Client: The target is a DUF3885 domain-containing protein from Actinomycetes, possibly just one domain of it.

Target sequence: MRFHSLPGSKRYPQTEGEYAIALHRYNTVLDELFAGTEIYVVTVAWSWERGGPESPPERHQAHPQGTRWTTLAFDDDPDPELHSYTHLYADRRPWRKGTVDGVLRKVADDVLSGVIITDSELSRIHHPYDGGADVIATSSAERDRMRDSHQDWLPRNPAGL

Starting minibinder: MKSEKTKKAYIRFLKKVARIHSRIKAGNYLKNKKKRKRIKKRVKKIIKKDKEDFIEMADELSK

Computed backbone of the complex, before any changes:
């Protein structure tokens, strides 16, 4: 299930009012998924070498609680110049509205990508990105309920972009 | 409780998110301007396909 973060399928907020709309839509869906639970917040860094300088530096500023969980090597691309590493940082926290707003603002600006918010059982996933979020619910009933509650936030195109 | 097969599919979704991030960053930081332009076109096409796949994966995993 996919949600748009701004009206009219606008991708990037340009005013504090638009940031408030995007954060409201992100947090509304996150709260429906995770109210009364604990979540993992996952942010990512990237480097050419496993031990090399990491990008983006804003990841640590947005997610100082994150500790290194694992490193994924992407060395199977046909272009060896694209071979690189993604470093996953995670922290566990009780869910409450606003607890990830610092990360979400940077996601909305495309300063951070690759962000995942999930529970310990991997039963619900919120993947926020610039312009929206992709959501995995625990059942088709939960998915359909959320979709019906937020019809104005759904993509209008069959491709969902 | 979800099955082991379903948990593997969730992990595959997470890894796909990380791979897209890796491709965007590597494409943006390539030094060679001609390769960077060609690689960005390829990466953009892959991301579009992956975002279409994410909707289908998210629906299947929500069942």
């Amino acid at each position: 299930m996919r949600f748009h973060s701004l009206p009219g399928s606008k991708r990037y907020p340009q005013t504090e009012g638009e940031y408030a709309i995007a954060l409201h839509r992100y947090n509304t869906v996150l709260d429906e998924l995770f109210a009364g639970t604990e979540i993992y917040v996952v942010t990512v860094a990237w480097s050419w070498e496993r031990g090399g300088p990491e990008s983006p530096p804003e990841r640590h500023q947005a997610h100082p609680q994150g500790t290194r969980w694992t490193t994924l090597a992407f060395d199977d691309d046909p272009d060896p110049e694209l071979h690189s590493y993604t470093h996953l940082y995670a922290d566990r926290r009780p869910w409450r509205k606003g607890t990830v707003d610092g990360v979400l603002r940077k996601v909305a600006d495309d300063v951070l990508s690759g962000v995942i918010i999930t529970d310990s059982e991997l039963s619900r996933i919120h993947h926020p990105y610039d312009g929206g979020a992709d959501v995995i619910a625990t059942s088709s009933a939960e998915r359909d309920r959320m979709r019906d509650s937020h019809q104005d936030w759904l993509p209008r195109n069959p491709a969902g972009l | 409780m979800k099955s082991e097969k379903t948990k593997k599919a969730y992990i595959r979704f997470l890894k796909k998110v990380a791979r897209i991030h890796s491709r965007i960053k590597a494409g943006n930081y390539l030094k060679n301007k001609k390769k960077r332009k060609r690689i960005k076109k390829r990466v953009k096409k892959i991301i579009k396909k992956d975002k279409e796949d994410f909707i289908e994966m998210a629906d299947e995993l929500s069942k």

Consultant: All structures and binding outcomes here are predictions, with no measured affinities behind them.

Client: What does Ser22→Phe/Ala26→Glu/Phe54→Ala do to the binder?

Consultant: Predicted affinity decreases sharply. In the starting design, Ser22 hydrogen-bonds to the target's Ser84, Ala26 nestles against its Trp46, Trp48 and Leu82, and Phe54 makes little contact. The variant has no reliable binding geometry. Added bulk or charge beside that greasy patch could be responsible, but the mutations can't be separated.

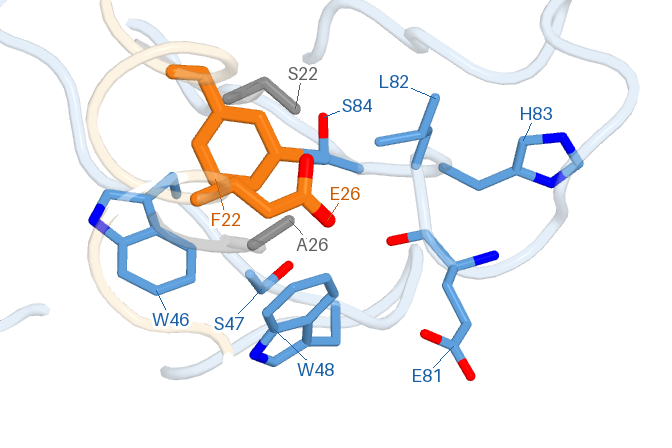
Ala26→Glu and Ser22→Phe near the target's Trp46, Trp48 and Ser84, with old side chains gray, new ones orange and target residues blue. Each close-up shows one of several predicted models, with close polar atoms joined by dashes; some don't hold up in repeat predictions, and the text doesn't count them.

Client: What about Met57→Leu?

Consultant: Computed binding goes down. Met57, on the binder's second helix, has no lasting contact with the target, yet the variant cannot be placed with confidence. The contacts don't explain why.

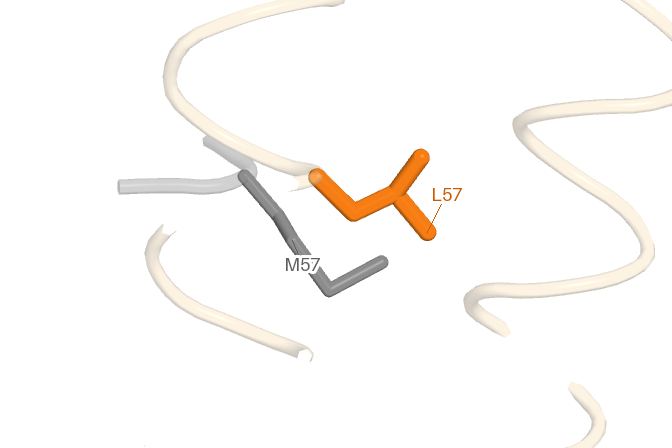
Met57→Leu, with no target residue near enough to draw.

Client: And Leu14→Ile/Ala26→Met/Ala58→Tyr?

Consultant: Predicted affinity increases greatly, and this becomes the baseline. Ile14 keeps leucine's contact with the target's Ile116 and adds Trp69. Met26 lies against the target's Trp46 and Trp48 but gives up Leu82. Where Ala58 hardly reached the target, Tyr58 hydrogen-bonds to the backbone of its Met1 and Val135 and rests on Asp134 and Ile136.

The binder also shifts, bringing its Ile11 and Lys15 onto the target's Trp69, while its Arg19 loses a salt bridge to the target's Asp76. Fuller coverage of hydrophobic surface probably helps, though no single mutation can take the credit.

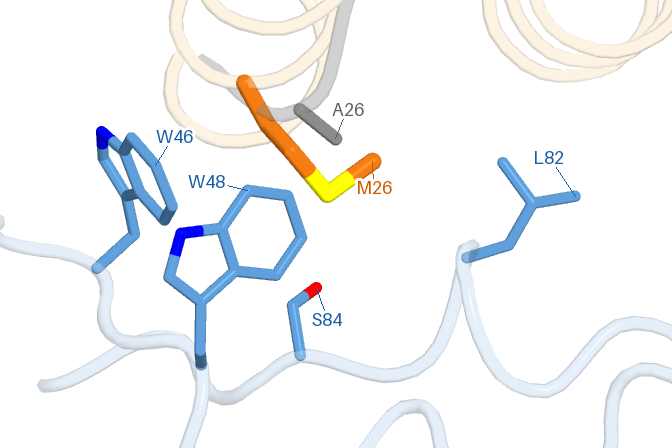
Ala26→Met beside the target's Trp46, Trp48 and Leu82.

Client: From there, how does Arg23→Leu fare?

Consultant: Computed binding is essentially unchanged, so the baseline keeps arginine. Either side chain leans on the target's Phe74, suggesting that a hydrocarbon contact is enough here and the charge is dispensable.

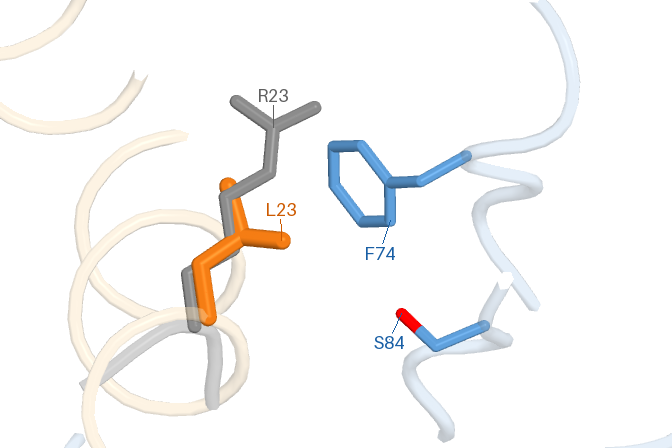
Arg23→Leu near the target's Phe74 and Ser84.

Client: What happens with Ser22→Asp/Lys25→Gln/Asp50→Tyr?

Consultant: Predicted affinity decreases. Ser22 hydrogen-bonds to the target's Thr86 in the baseline, and Asp22 extends that bonding to Trp46 and Ser84. Gln25 trades lysine's salt bridge with the target's Asp110 for contact with Trp46. Tyr50 hydrogen-bonds to the target's Asp134, where aspartate had no stable partner. Meanwhile, the binder's Ile11, Ile14 and Lys15 leave the target's Trp69, a loss that may outweigh the new bonds.

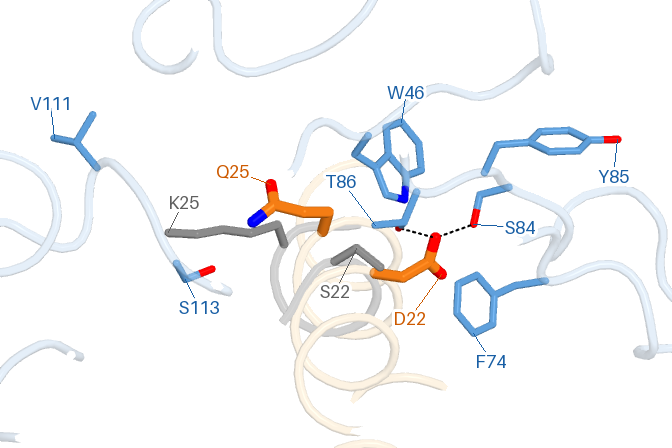
Ser22→Asp and Lys25→Gln near the target's Trp46, Ser84 and Thr86.

Client: What does Ser22→Asp do alone?

Consultant: Computed binding goes down steeply. Asp22 makes the same new hydrogen bonds and touches the target's Trp46 and Phe74, but the first helix again loses the target's Trp69. Stripping water from a carboxylate among aromatic rings is probably costly, and accommodating it may displace the helix. Extra hydrogen bonds need not make a better interface.

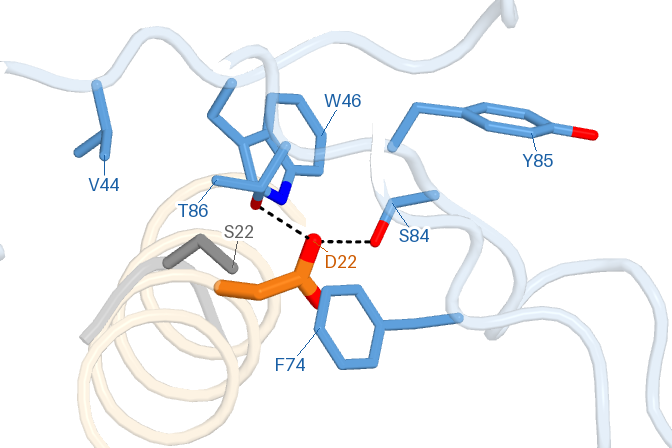
Ser22→Asp among the target's Trp46, Phe74, Ser84 and Thr86.

Client: And Lys7→Phe/Ser22→Asp/Ser62→Pro?

Consultant: There is a large decrease in predicted affinity. Phe7 retains contact with the target's Leu122 but lacks lysine's salt bridge to Glu121. Position 62 swaps a backbone hydrogen bond with the target's Arg143 for one with Ser140. Asp22 behaves as before, and the grip on the target's Trp69 is lost. Aspartate alone does similar damage, so the other mutations are hard to judge.

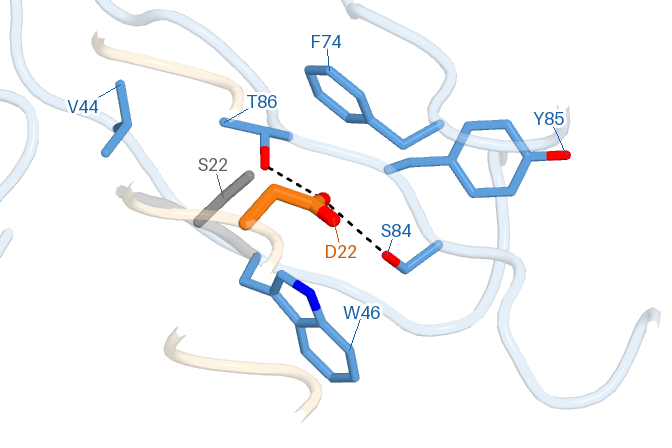
Ser22→Asp with the target's Trp46, Phe74 and Thr86 around it.

Client: How about Lys25→Met?

Consultant: Computed binding goes down a long way. Lys25 both pairs with the charge of the target's Asp110 and hydrogen-bonds to its backbone. Methionine can do neither and settles on the target's Trp46, while the contacts with Trp69 vanish. Since Gln25 also leaves Asp110, lysine seems to be an anchor that holds the helix in position.

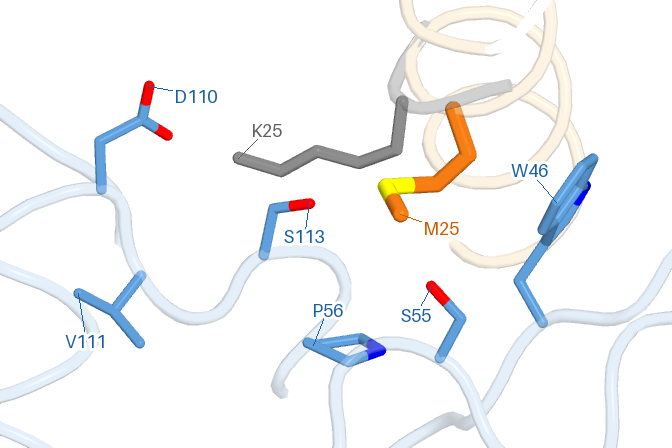
Lys25→Met near the target's Trp46 and Asp110.

Client: What comes of Tyr10→Lys/Ser62→Pro/Lys63→Asn?

Consultant: Predicted affinity holds about level, and the baseline stands. Like tyrosine, Lys10 lies along the target's Leu122 and Ile125 and hydrogen-bonds to the Ser123 backbone. It loses the target's Ile136 but gains a bond to the Leu122 backbone. A long side chain with a hydrogen-bonding tip may be sufficient. Pro62 drops serine's bond to the target's Arg143, and position 63 stays unengaged.

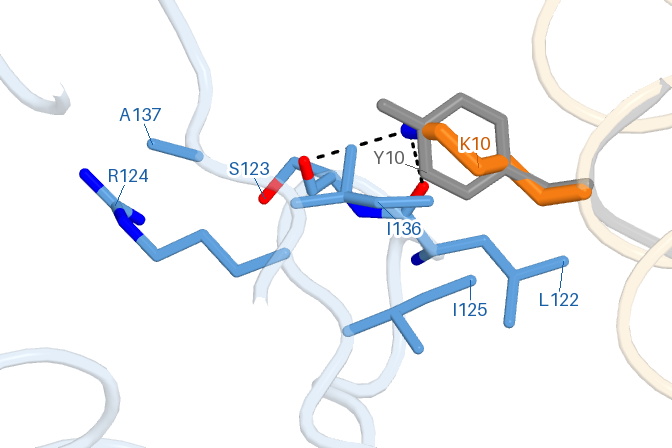
Tyr10→Lys alongside the target's Leu122, Ser123 and Ile125.

Client: And Ile55→Lys?

Consultant: Computed binding hardly moves, so isoleucine stays. Neither side chain engages the target consistently in this arrangement, which probably explains the tolerance for a charge.

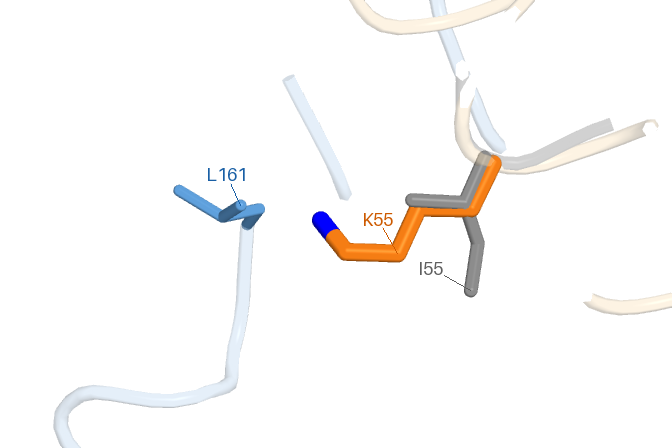
Ile55→Lys near the target's Leu161.

Client: What about Lys15→His?

Consultant: No real change in predicted affinity follows, and lysine is kept. Histidine rests against the target's Trp69 and Leu72 just as lysine does, so its ring can apparently stand in for lysine's hydrocarbon stem.

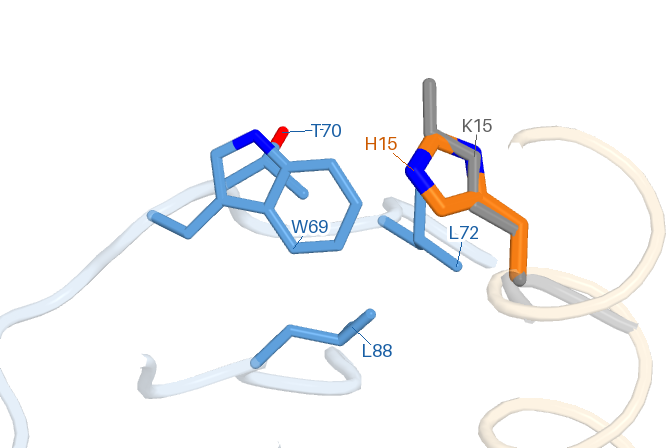
Lys15→His beside the target's Trp69 and Leu72.

Client: How does Lys7→Val turn out?

Consultant: Predicted affinity decreases. Lys7 forms a salt bridge with the target's Glu121 and lies against Leu122. Short, uncharged valine loses the bridge and only grazes that leucine. Reach and charge may both matter, as this variant removes them together.

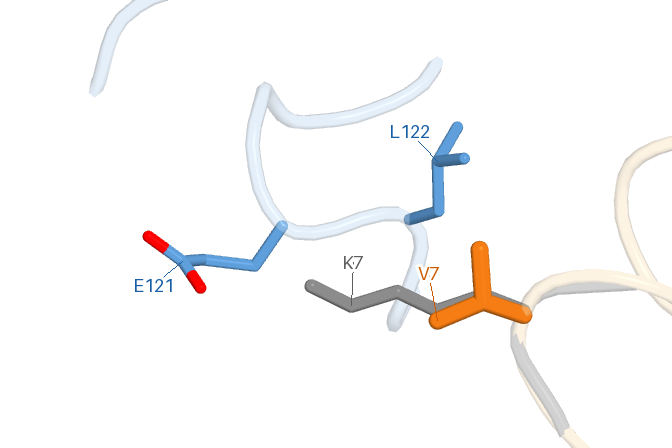
Lys7→Val near the target's Glu121 and Leu122.

Client: And Ala18→Phe/Ile39→Gln/Arg42→Met?

Consultant: Computed binding goes down heavily. Ala18 fits against the target's Val44 and Leu88. Phe18 also reaches Leu72 and Ile116, but the binder shifts and its Ile11 and Ile14 leave the target's Trp69. Met42 loses arginine's salt bridge to the target's Asp77 and its contact with Leu82, while position 39 remains marginal. The ring may wedge the helix out of place, although the lost bridge could also be responsible.

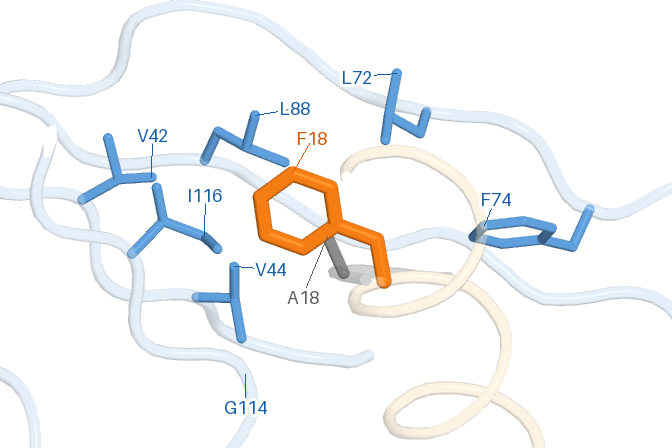
Ala18→Phe among the target's Val44, Leu72, Leu88 and Ile116.

Client: What does Lys15→Leu/Val17→Leu/Arg23→Phe give?

Consultant: A large decrease in predicted affinity, with no dependable placement of the binder. In the baseline, Lys15 covers the target's Trp69 and Leu72, Arg23 meets its Phe74, and Val17 fits against its Gly114, Ile116 and His127. Positions 15 and 23 have each accepted another side chain, so crowding at 17 is a reasonable guess, but it is not isolated.

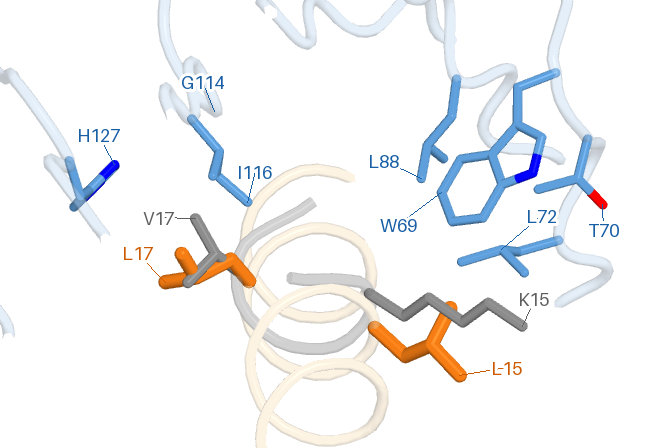
Val17→Leu and Lys15→Leu near the target's Trp69, Leu72, Ile116 and His127.

Client: What about Asp50→Tyr by itself?

Consultant: Computed binding goes up, making this the new baseline. Asp50 has no stable partner, whereas tyrosine reaches the target's Asp134 and hydrogen-bonds to it. Along the same helix, Phe54 gains contact with the target's Met1, and Leu61 with its Thr138. Replacing an acid with a longer hydrogen-bond donor plausibly suits that acidic spot. In the earlier combination, Asp22 and Gln25 likely masked the benefit.

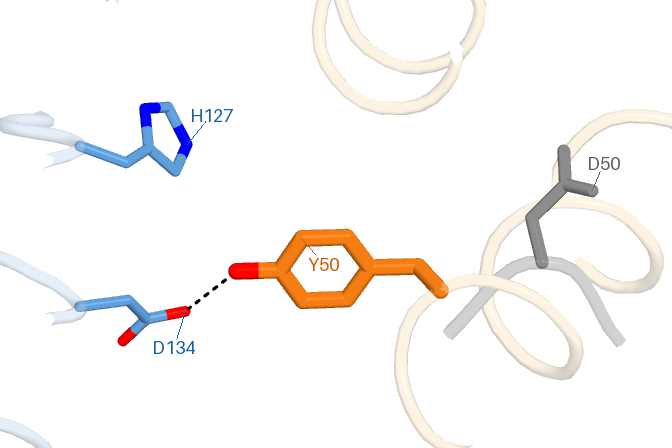
Asp50→Tyr near the target's His127 and Asp134, with the old binder superimposed on the new pose.

Client: On that baseline, what does Phe13→Asp/Lys15→Leu/Ser22→Tyr do?

Consultant: Predicted affinity decreases drastically, and no convincing complex emerges. The mutations put a charge where Phe13 covers the target's Ile125 and Ile136, a large ring where Ser22 bonds to its Thr86, and a branched side chain where Lys15 meets its Trp69 and Leu72. Any could contribute, including Leu15, which also appears in the previous unplaced variant.

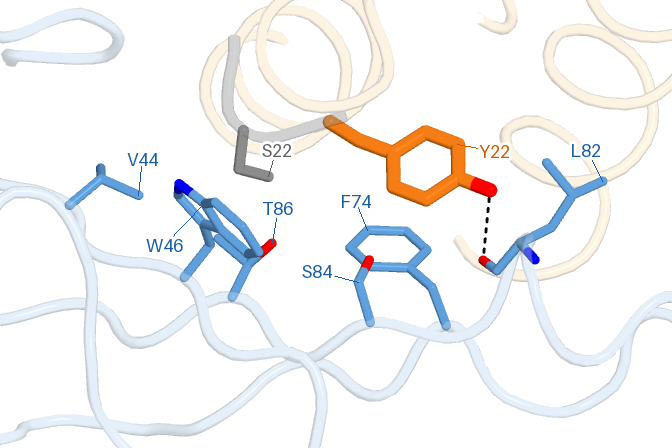
Ser22→Tyr near the target's Trp46, Phe74 and Thr86.

Client: And Met57→Leu in this setting?

Consultant: Computed binding goes down markedly. Met57 now touches the target's Ile136, but so does leucine, so the contacts leave the result unexplained. With leucine unfavorable in both settings, methionine's flexible, unbranched shape may matter to the fit or to the binder's own fold.

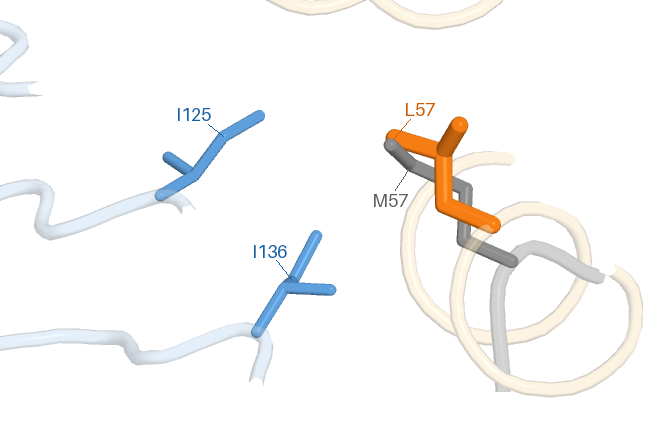
Met57→Leu beside the target's Ile125 and Ile136.

Client: How does Ser22→Asp/Lys25→Gln/Val43→Leu fare?

Consultant: Predicted affinity decreases by a wide margin. Asp22 again bonds to the target's Trp46, Ser84 and Thr86, and Gln25 abandons its Asp110 for Trp46. Position 43 has no lasting target contact either way. The binder's Lys7 and Ile11 lose the target's Leu122, and Ile11 also loses Trp69. The changes at 22 and 25 are the likely cause, and having Tyr50 does not make up for them.

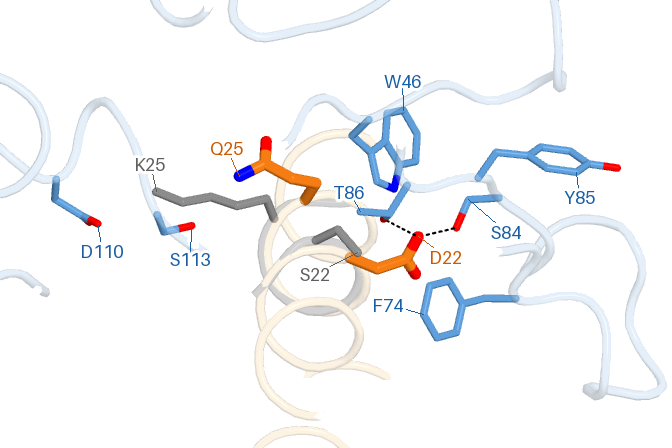
Ser22→Asp and Lys25→Gln near the target's Trp46, Thr86 and Asp110.

Client: Which design is best overall?

Consultant: The one carrying Leu14→Ile/Ala26→Met/Asp50→Tyr/Ala58→Tyr. Its predicted affinity is far above that of the starting design, and its interface is modelled with confidence.

Final sequence: MKSEKTKKAYIRFIKKVARIHSRIKMGNYLKNKKKRKRIKKRVKKIIKKYKEDFIEMYDELSK

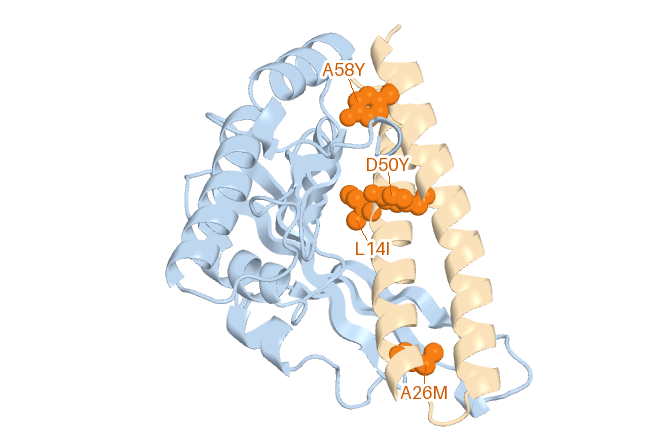
The whole final complex, with the target pale blue, the binder pale orange and side chains that differ from the start as orange spheres.

Client: So what does this target want from a binder?

Consultant: The predictions favor a first helix laid along the target's hydrophobic strands. The binder's Ile11, Ile14 and Lys15 cover the target's Trp69, a contact that many variants with lower computed binding lose. Phe13 covers the target's Ile125 and Ile136, while Met26 and Tyr29 cover its Trp46 and Trp48. Between these patches, small side chains seem preferable: Val17, Ala18 and especially Ser22, with its bond to the target's Thr86.

Positive charges appear to secure the edges, above all Lys25 at the target's Asp110 and Lys7 at its Glu121, and perhaps Arg42 at its Asp77. On the second helix, the predictions favor Tyr50 donating a hydrogen bond to the target's Asp134 and methionine at 57. Tyr58, which bonds to the target's Met1 backbone, belongs to a favorable combination. Binder positions 10, 15, 23, 55, 62 and 63 tolerate at least one alternative.

The predictions argue against aspartate at 22, removing the lysines at 7 and 25, and leucine at 57. Less certainly, since these occur only in combinations, they discourage extra bulk at 17, 18 and 22, acids at 13 and 26, and leucine at 15.